# Editing a minibinder against a DUF2384 domain-containing protein

The target is a DUF2384 domain-containing protein from Actinomycetota.

Target sequence: MRSPSRAIDESTPTRTLPPDLNDPTTVARLSVEAVRLVDQIADAWRLTLDQRCSLLGGINPSTYTRRAKNPDVVRLSVDELTRASYLTGIYRALHTIYPDPVADDWMLIANRNPLFAGVTPYTHAARGGIIALADIRTLLDGYRGGR

Starting minibinder sequence: MNAVRKLLHSLLRRLKRLLKKADGEDAKILKEAIKKLKRAIITKYIYVFSAWFPLPGDGGGISDEEYEEMAEVIDDVIDEIEEIIEKFSKKFKQ

Structure prediction before any mutation:
Amino acid sequence: MRSPSRAIDESTPTRTLPPDLNDPTTVARLSVEAVRLVDQIADAWRLTLDQRCSLLGGINPSTYTRRAKNPDVVRLSVDELTRASYLTGIYRALHTIYPDPVADDWMLIANRNPLFAGVTPYTHAARGGIIALADIRTLLDGYRGGR
Amino acid sequence: MNAVRKLLHSLLRRLKRLLKKADGEDAKILKEAIKKLKRAIITKYIYVFSAWFPLPGDGGGISDEEYEEMAEVIDDVIDEIEEIIEKFSKKFKQ
Repeated sequence: MRSPSRAIDESTPTRTLPPDLNDPTTVARLSVEAVRLVDQIADAWRLTLDQRCSLLGGINPSTYTRRAKNPDVVRLSVDELTRASYLTGIYRALHTIYPDPVADDWMLIANRNPLFAGVTPYTHAARGGIIALADIRTLLDGYRGGR
Repeated sequence: MNAVRKLLHSLLRRLKRLLKKADGEDAKILKEAIKKLKRAIITKYIYVFSAWFPLPGDGGGISDEEYEEMAEVIDDVIDEIEEIIEKFSKKFKQ
């Protein structure tokens, strides 16, 4: 019998249906977590402030900084929450596929895959919006799934 | 913020304080510990977000098996970091 994990805590939610993004209380709760998580991912990828803002849809740098300092009062748009979800999925996929140092570098290294055609995955995502993020997720899913 | 995330951030602060007193090989060891702990922090934040918010971008959430597996990884990191902190706290008389 395994001892209970310290990292598992009782505040972990019961599994539920996908969240209702029209519900302001749901959006508020998810916004706090998304801001904290995106900031951690962006730090791991060593993104500049401008790069972080571009991945979030071109928000102002002062807005990003204010949100990171006080996430508890933040309300993200559905577009921003969707971007956070894809960034999270991309981070997870990279660290499944590659050793951690390689995974953290991947977004900023020019990539010969036809999807990127010699630009960085970051540049592709920054220029192409959510569809480009989804393209990256699909590419990485192929690597994880053996295709 | 829950107790596990508070613990992880507390460990990070303690490692950073020890790093300020370290040089040479000691500093190298503490920098590697900080990297490993930062990975665990991101992992915990992913758990919270994906458990509450299973959107298509993040793969539709986290299975119970994935949750338990990642929790074991975080526990192992916490144990390792606490040992390193104890070692260097005694060495630097903190």

All structures and changes in binding described here are computational predictions, and none has been confirmed by experiment.

## Design 1: S63D and V77A

With S63D and V77A made in the starting binder, predicted binding is stronger. S63, in a loop, has no lasting contact with the target, and the aspartate that replaces it only grazes target R15, although their opposite charges could be favorable. Position 77, in helix 3, makes no stable contact as either valine or alanine.

Elsewhere, binder K44 gains a hydrogen bond to target T12 and binder Y47 meets target I8, while binder R39 loses its links to target Y91 and D104. These scattered changes do not clearly explain the gain. Both edits are carried forward, and this becomes the working design.

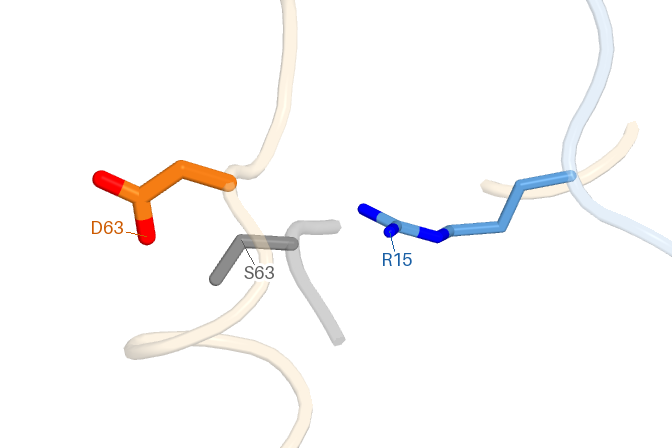
S63D is shown with target R15, with the old side chain in gray, the new one in orange and the target residue in blue. Throughout, dashed lines are the polar contacts of just the one model drawn; the text follows the consensus of the predictions, so the two can differ.

## Design 2: V4K and I42L

The pair V4K and I42L is predicted to weaken binding greatly. V4, in helix 1, rests against target A7 and D9 and hydrogen-bonds to D9 through its backbone. Lysine gives up these contacts and only brushes target R6, another positive residue.

I42, in helix 2, lies against target Q40 and Y91. Leucine keeps both and also reaches target I41, so any cost here may come from its different branching. The two edits cannot be separated, and neither is kept.

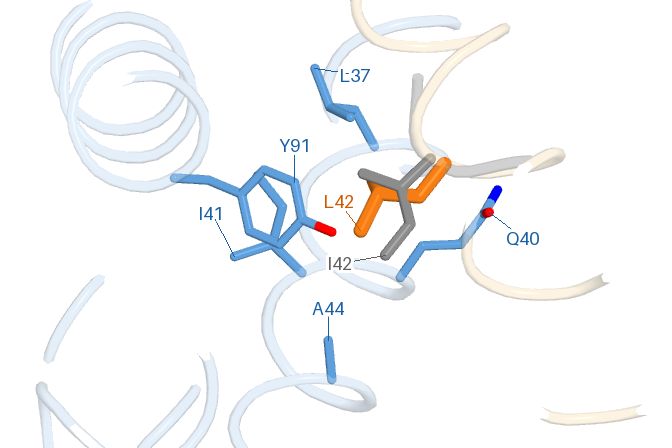
I42L is shown among target L37, Q40, I41, A44 and Y91.

## Design 3: I42S and I62V

Predicted binding is much weaker with I42S and I62V. The complex cannot be modelled reliably, so only the old contacts offer a guide. Serine is small and polar, and probably cannot replace the hydrocarbon surface that I42 presents to target Q40 and Y91. Valine shortens the loop residue I62, which leans on target R92. Lost packing is a plausible cause, and the working design stays as it is.

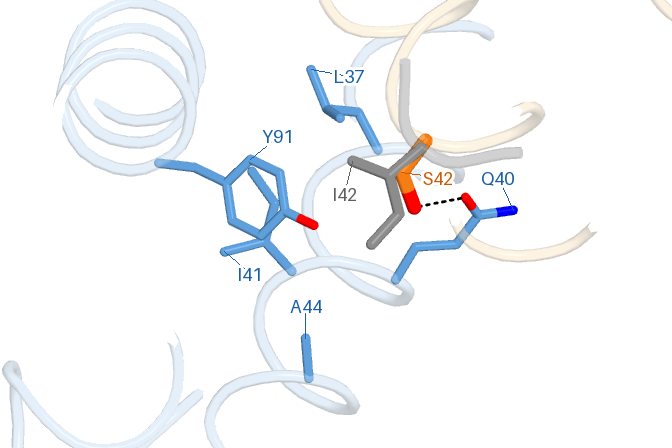
I42S is shown with target Q40, Y91 and their neighbors.

## Design 4: I42F, W52M and L55A

Combining I42F, W52M and L55A sharply reduces predicted binding. Phenylalanine at 42 keeps target Q40 and Y91 and adds L37 and I41. Further along helix 2, W52 covers target P13, R29 and L30, of which methionine retains only L30. In the following loop, L55 contacts target S85, whereas alanine meets target Y86. Binder R39 also loses its hold on target H95.

The added ring may crowd its site, or the smaller residues at 52 and 55 may leave too much surface uncovered. Touching more residues from position 42 does not rescue the combination, which is discarded.

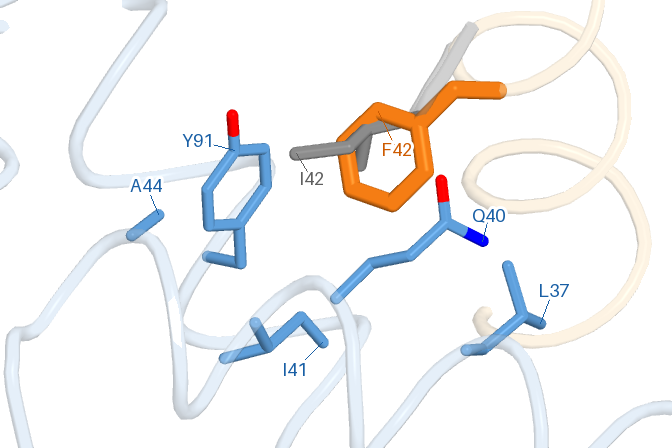
I42F is shown alongside target L37, Q40, I41, A44 and Y91.

## Design 5: F53D and G60D

After the loop edits F53D and G60D, predicted binding is improved. F53 sits against target P19, L30, L81, T82 and S85. Aspartate keeps only P19 from this group, but forms a salt bridge with target R29. Position 60 has no persistent contact before or after, while the backbones of nearby binder G57 and G61 gain hydrogen bonds to target S85 and R92, respectively.

The charge pair and a better seated loop may together outweigh the lost aromatic packing, though neither edit is tested alone. Both enter the working design.

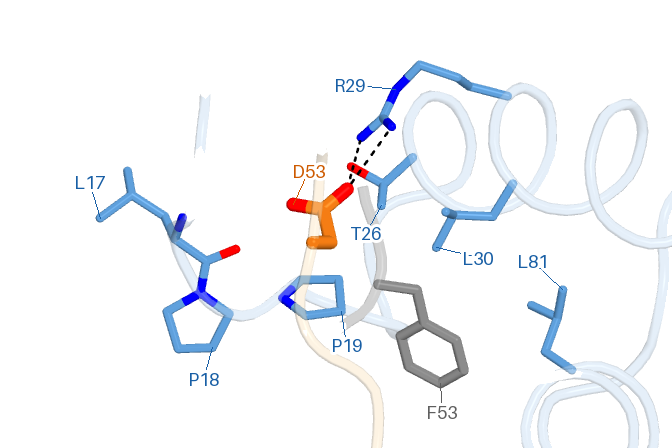
F53D is shown with surrounding target residues, including P19, R29, L30 and L81.

## Design 6: A3Y, W52Q and P54F

A3Y, W52Q and P54F leave predicted binding essentially unchanged. Position 3, in helix 1, hydrogen-bonds to target D9 through its backbone, which tyrosine can also do. Loop position 54 lies against target T16 and L17 as either proline or phenylalanine.

Glutamine at 52 only skims target P13, R15 and R29, where tryptophan rests on P13 and R29. This suggests that the large ring is dispensable, unless the other edits compensate for its loss. The working design is retained without these edits.

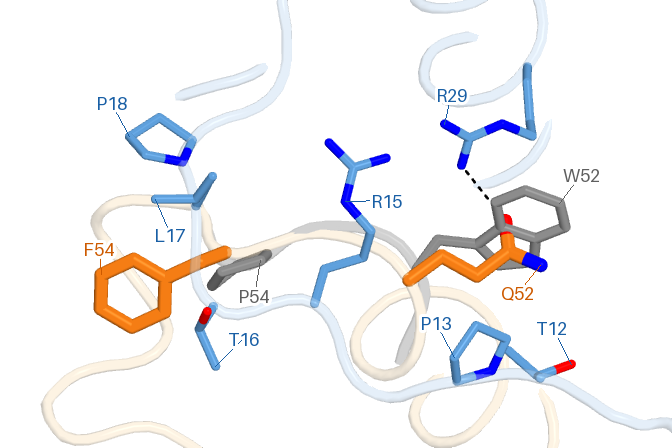
W52Q and P54F are shown near target P13, R15, T16, L17 and R29.

## Design 7: R39M and K44F

Two edits in helix 2, R39M and K44F, make predicted binding far weaker. R39 lies against target H95 and D100, with a hydrogen bond to the first and a salt bridge to the second. Uncharged methionine still touches D100 but makes neither polar interaction. K44 hydrogen-bonds to target T12 and the backbone of target A7, whereas phenylalanine finds no stable partner.

Both edits put hydrophobic groups where polar bonds had formed, which probably accounts for the decline. Neither is carried forward.

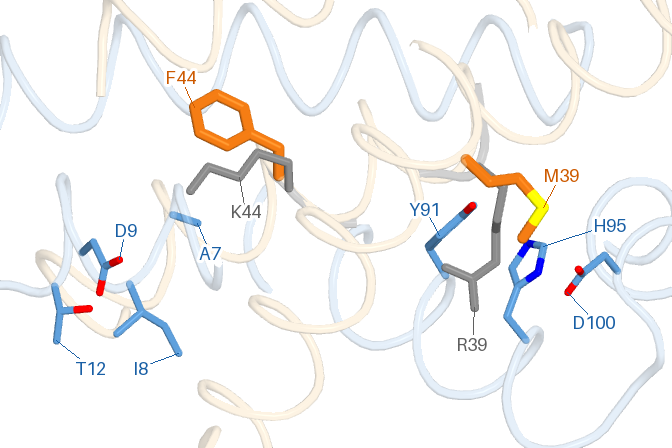
R39M and K44F are shown with target residues including A7, T12, H95 and D100.

## Design 8: F49L, P56G and D58E

Predicted binding is greatly reduced by F49L, P56G and D58E. F49, in helix 2, spans two helical stretches of the target, touching L30, E33, A34 and L37 on one and S85 and T88 on the other. The smaller leucine reaches only E33.

In the loop, glycine loses the contacts of P56 with target T82 and Y86, and probably adds flexibility. D58 holds target R92 through a salt bridge and a backbone hydrogen bond, while glutamate merely grazes target R15. The binder shifts on the target, as might follow from loosening several anchors at once. All three edits are dropped.

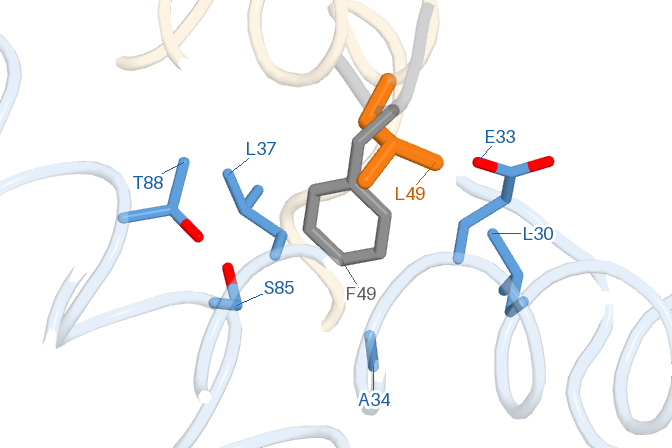
F49L is shown among target L30, E33, A34, L37, S85 and T88.

## Design 9: F49M and I62G

F49M with I62G is predicted to weaken binding substantially. Methionine retains target E33, A34 and L37 but loses L30, S85 and T88, and glycine removes the contact of I62 with target R92. The binder again moves, with its L55 and P56 leaving target S85 and Y86.

A flexible hydrophobic chain appears to be a poor substitute for the flat ring at 49, although a looser loop at 62 could contribute. The working design keeps F49 and I62.

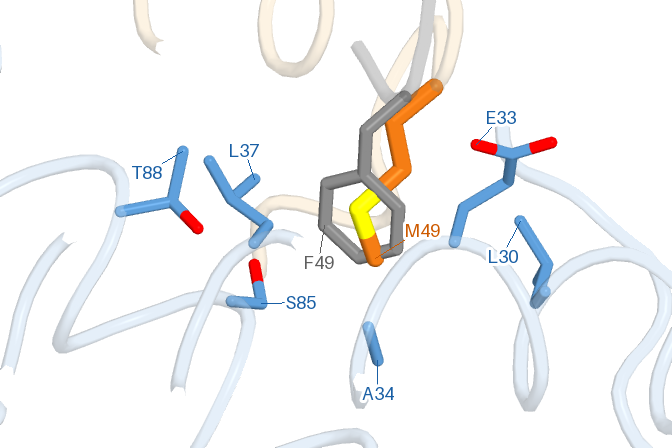
F49M is shown with target L30, E33, A34, L37, S85 and T88.

## Design 10: T43L and Y45L

With T43L and Y45L, both in helix 2, predicted binding is about the same. Position 43 does not engage the target in either form. Y45 lies along target R36 and L37, and leucine preserves both contacts while adding target Q40.

Position 45 therefore seems to supply mainly nonpolar surface, with no strict need for a ring or hydroxyl group. The edits bring no clear advantage and are not adopted.

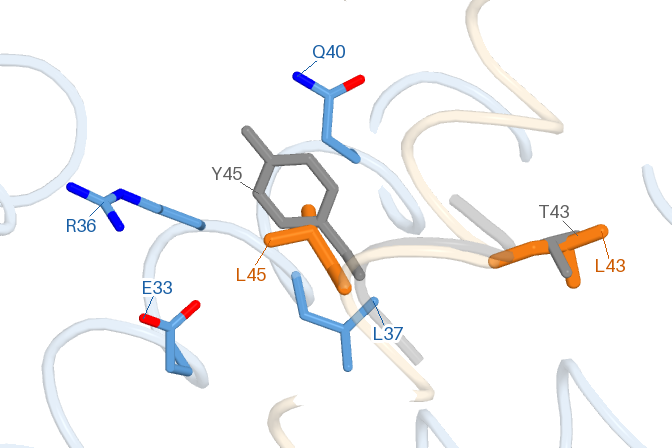
Y45L and T43L are shown with target E33, R36, L37 and Q40.

## Design 11: K44E, A51S and Y67H

Together, K44E, A51S and Y67H are predicted to strengthen binding. Glutamate at 44 gives up the lysine's hydrogen bonds to target A7 and T12 and keeps only a glancing contact with A7. Also in helix 2, serine at 51 loses the alanine's contact with target P13 and just reaches target R15. In helix 3, histidine at 67 settles against target I8, whereas tyrosine has no lasting contact.

The new packing may help, but the contacts explain the gain only in part. The result does suggest that the K44 hydrogen bonds are expendable, making R39M the more suspect edit in design 7. All three edits join the working design.

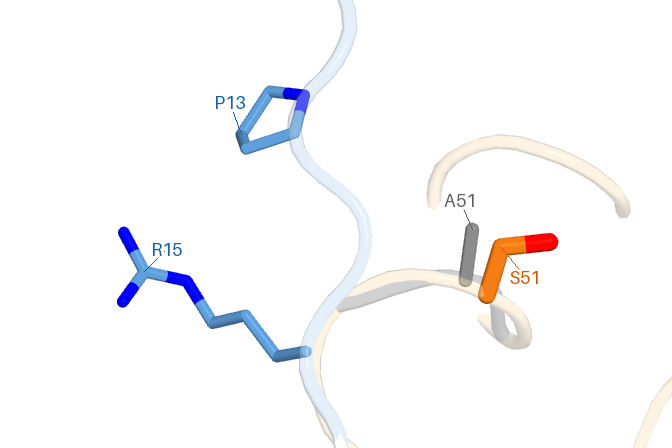
A51S is shown beside target P13 and R15.

## Design 12: F49Y and D64Y

Predicted binding is far weaker once F49Y and D64Y are introduced. In the working design, F49 contacts target L30, E33, A34, L37, A84, S85 and T88. Tyrosine keeps only E33 and L37. Its hydroxyl group needs extra room and a hydrogen-bonding partner, and may prevent the ring from seating fully.

Position 64, in helix 3, makes no stable contact as either residue, so the structure points toward F49Y without isolating it. Neither edit is retained.

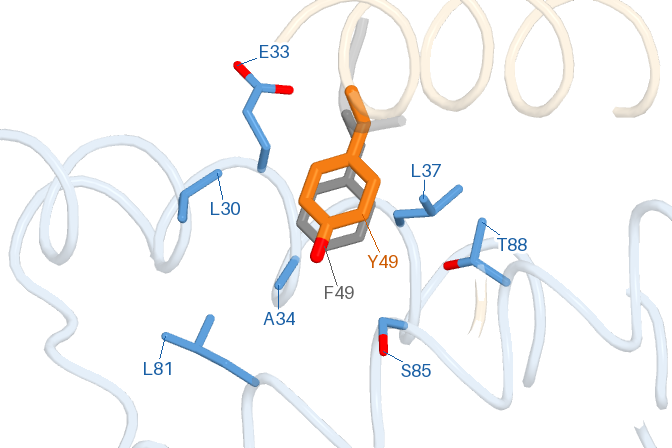
F49Y is shown among target L30, E33, A34, L37, L81, S85 and T88.

## Design 13: Y45F and I46V

Y45F and I46V, adjacent in helix 2, reduce predicted binding by a large margin. Phenylalanine at 45 still touches target R36, L37 and Q40, and valine at 46 still touches target L37, T88, Y91 and R92, so lost partners do not explain the result.

Valine is one carbon smaller than isoleucine and may fill the same site less snugly. The tolerance of leucine at 45 in design 10 supports this reading but does not prove it. The working design is unaltered.

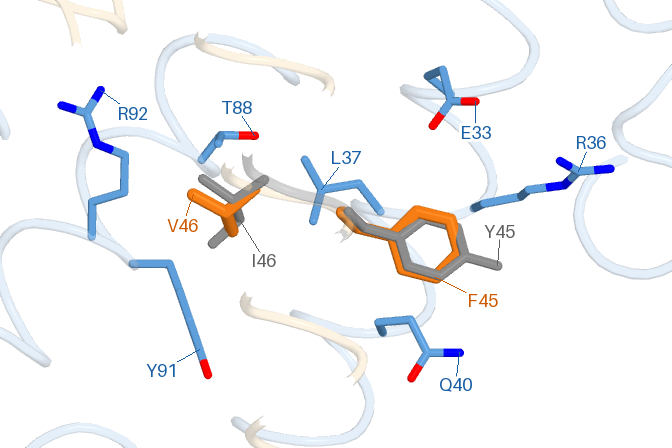
I46V and Y45F are shown with target residues including R36, L37, Q40, T88, Y91 and R92.

## Design 14: Y47L, D53E and D64Y

For Y47L, D53E and D64Y, predicted binding is weaker. Y47, in helix 2, rests on target I8, whereas leucine only brushes target A7 and S11. Glutamate at 53 preserves the salt bridge to target R29 and the contact with target P19, but loses the contact that aspartate now makes with target L30. Position 64 again has no steady partner.

Poorer packing at 47 or 53 could be responsible. The decline is smaller than in design 12, which shares D64Y, further implicating F49Y there. These edits are set aside.

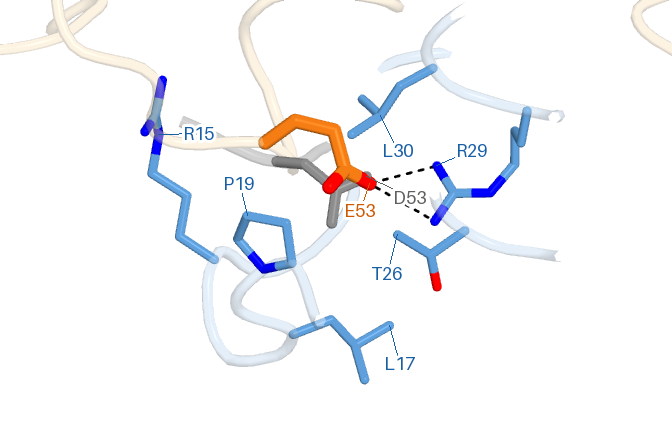
D53E is shown near target P19, R29, L30 and their neighbors.

## Design 15: L55E, E66L and D79R

L55E, E66L and D79R are predicted to weaken binding severely. No dependable arrangement of the complex emerges, so the new contacts are unknown. In the working design, L55 occupies a largely hydrophobic patch formed by target P19, L21, L81 and S85, where burying a carboxylate would probably be costly.

In helix 3, E66 forms salt bridges with target R92 and R144, which leucine cannot make. D79 lies just within reach of target R6, so arginine could introduce repulsion. Any of these may contribute, and none of the edits is kept.

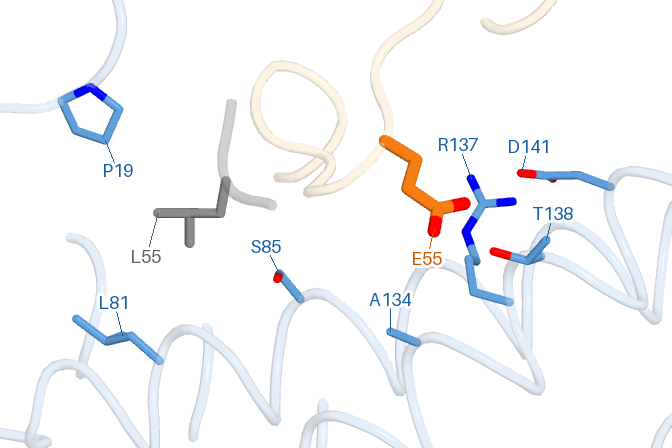
L55E, with the variant superimposed on the working design's pose, is shown with target residues including P19, L81, S85 and R137.

## The final design

The best design overall is design 11, which carries K44E, A51S, F53D, G60D, S63D, Y67H and V77A. Its predicted binding is much stronger than that of the starting binder, and its interface is modelled with confidence.

Final sequence: MNAVRKLLHSLLRRLKRLLKKADGEDAKILKEAIKKLKRAIITEYIYVFSSWDPLPGDGDGIDDEEHEEMAEVIDDAIDEIEEIIEKFSKKFKQ

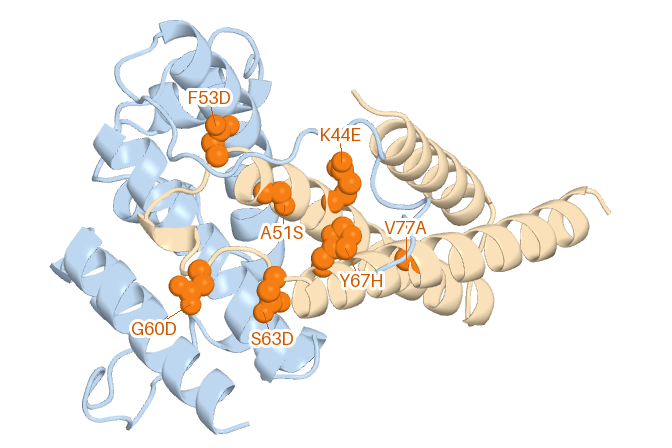
The final complex is shown with the target in pale blue, the binder in pale orange and the side chains that differ from the start as orange spheres.

## What the target wants from a binder

The predictions favor a closely fitted hydrophobic face on binder helix 2, although the role of each position is inferred from combined edits. F49 supplies a plain aromatic ring between the target helices bearing L37 and T88. I42 and I46 supply beta-branched side chains against target Y91 and its neighbors. Every design that alters one of these three has much weaker predicted binding, even when the substitution is conservative. Positions 45 and 52 appear more forgiving, accepting leucine and glutamine, respectively, in the combinations tried.

Around this face, the predictions favor complementary charges: binder R39 against target D100, an acidic residue at binder position 53 against target R29, and binder E66 against target R92 and R144. They also favor a nonpolar L55 near target L21 and L81, rings at binder positions 47 and 67 beside target I8, and a loop whose backbone can hydrogen-bond to target S85 and R92. The changes they argue against are reshaping positions 42, 46 and 49, placing a charge at 55, and replacing the salt-bridging residues at 39 and 66 with hydrophobic ones.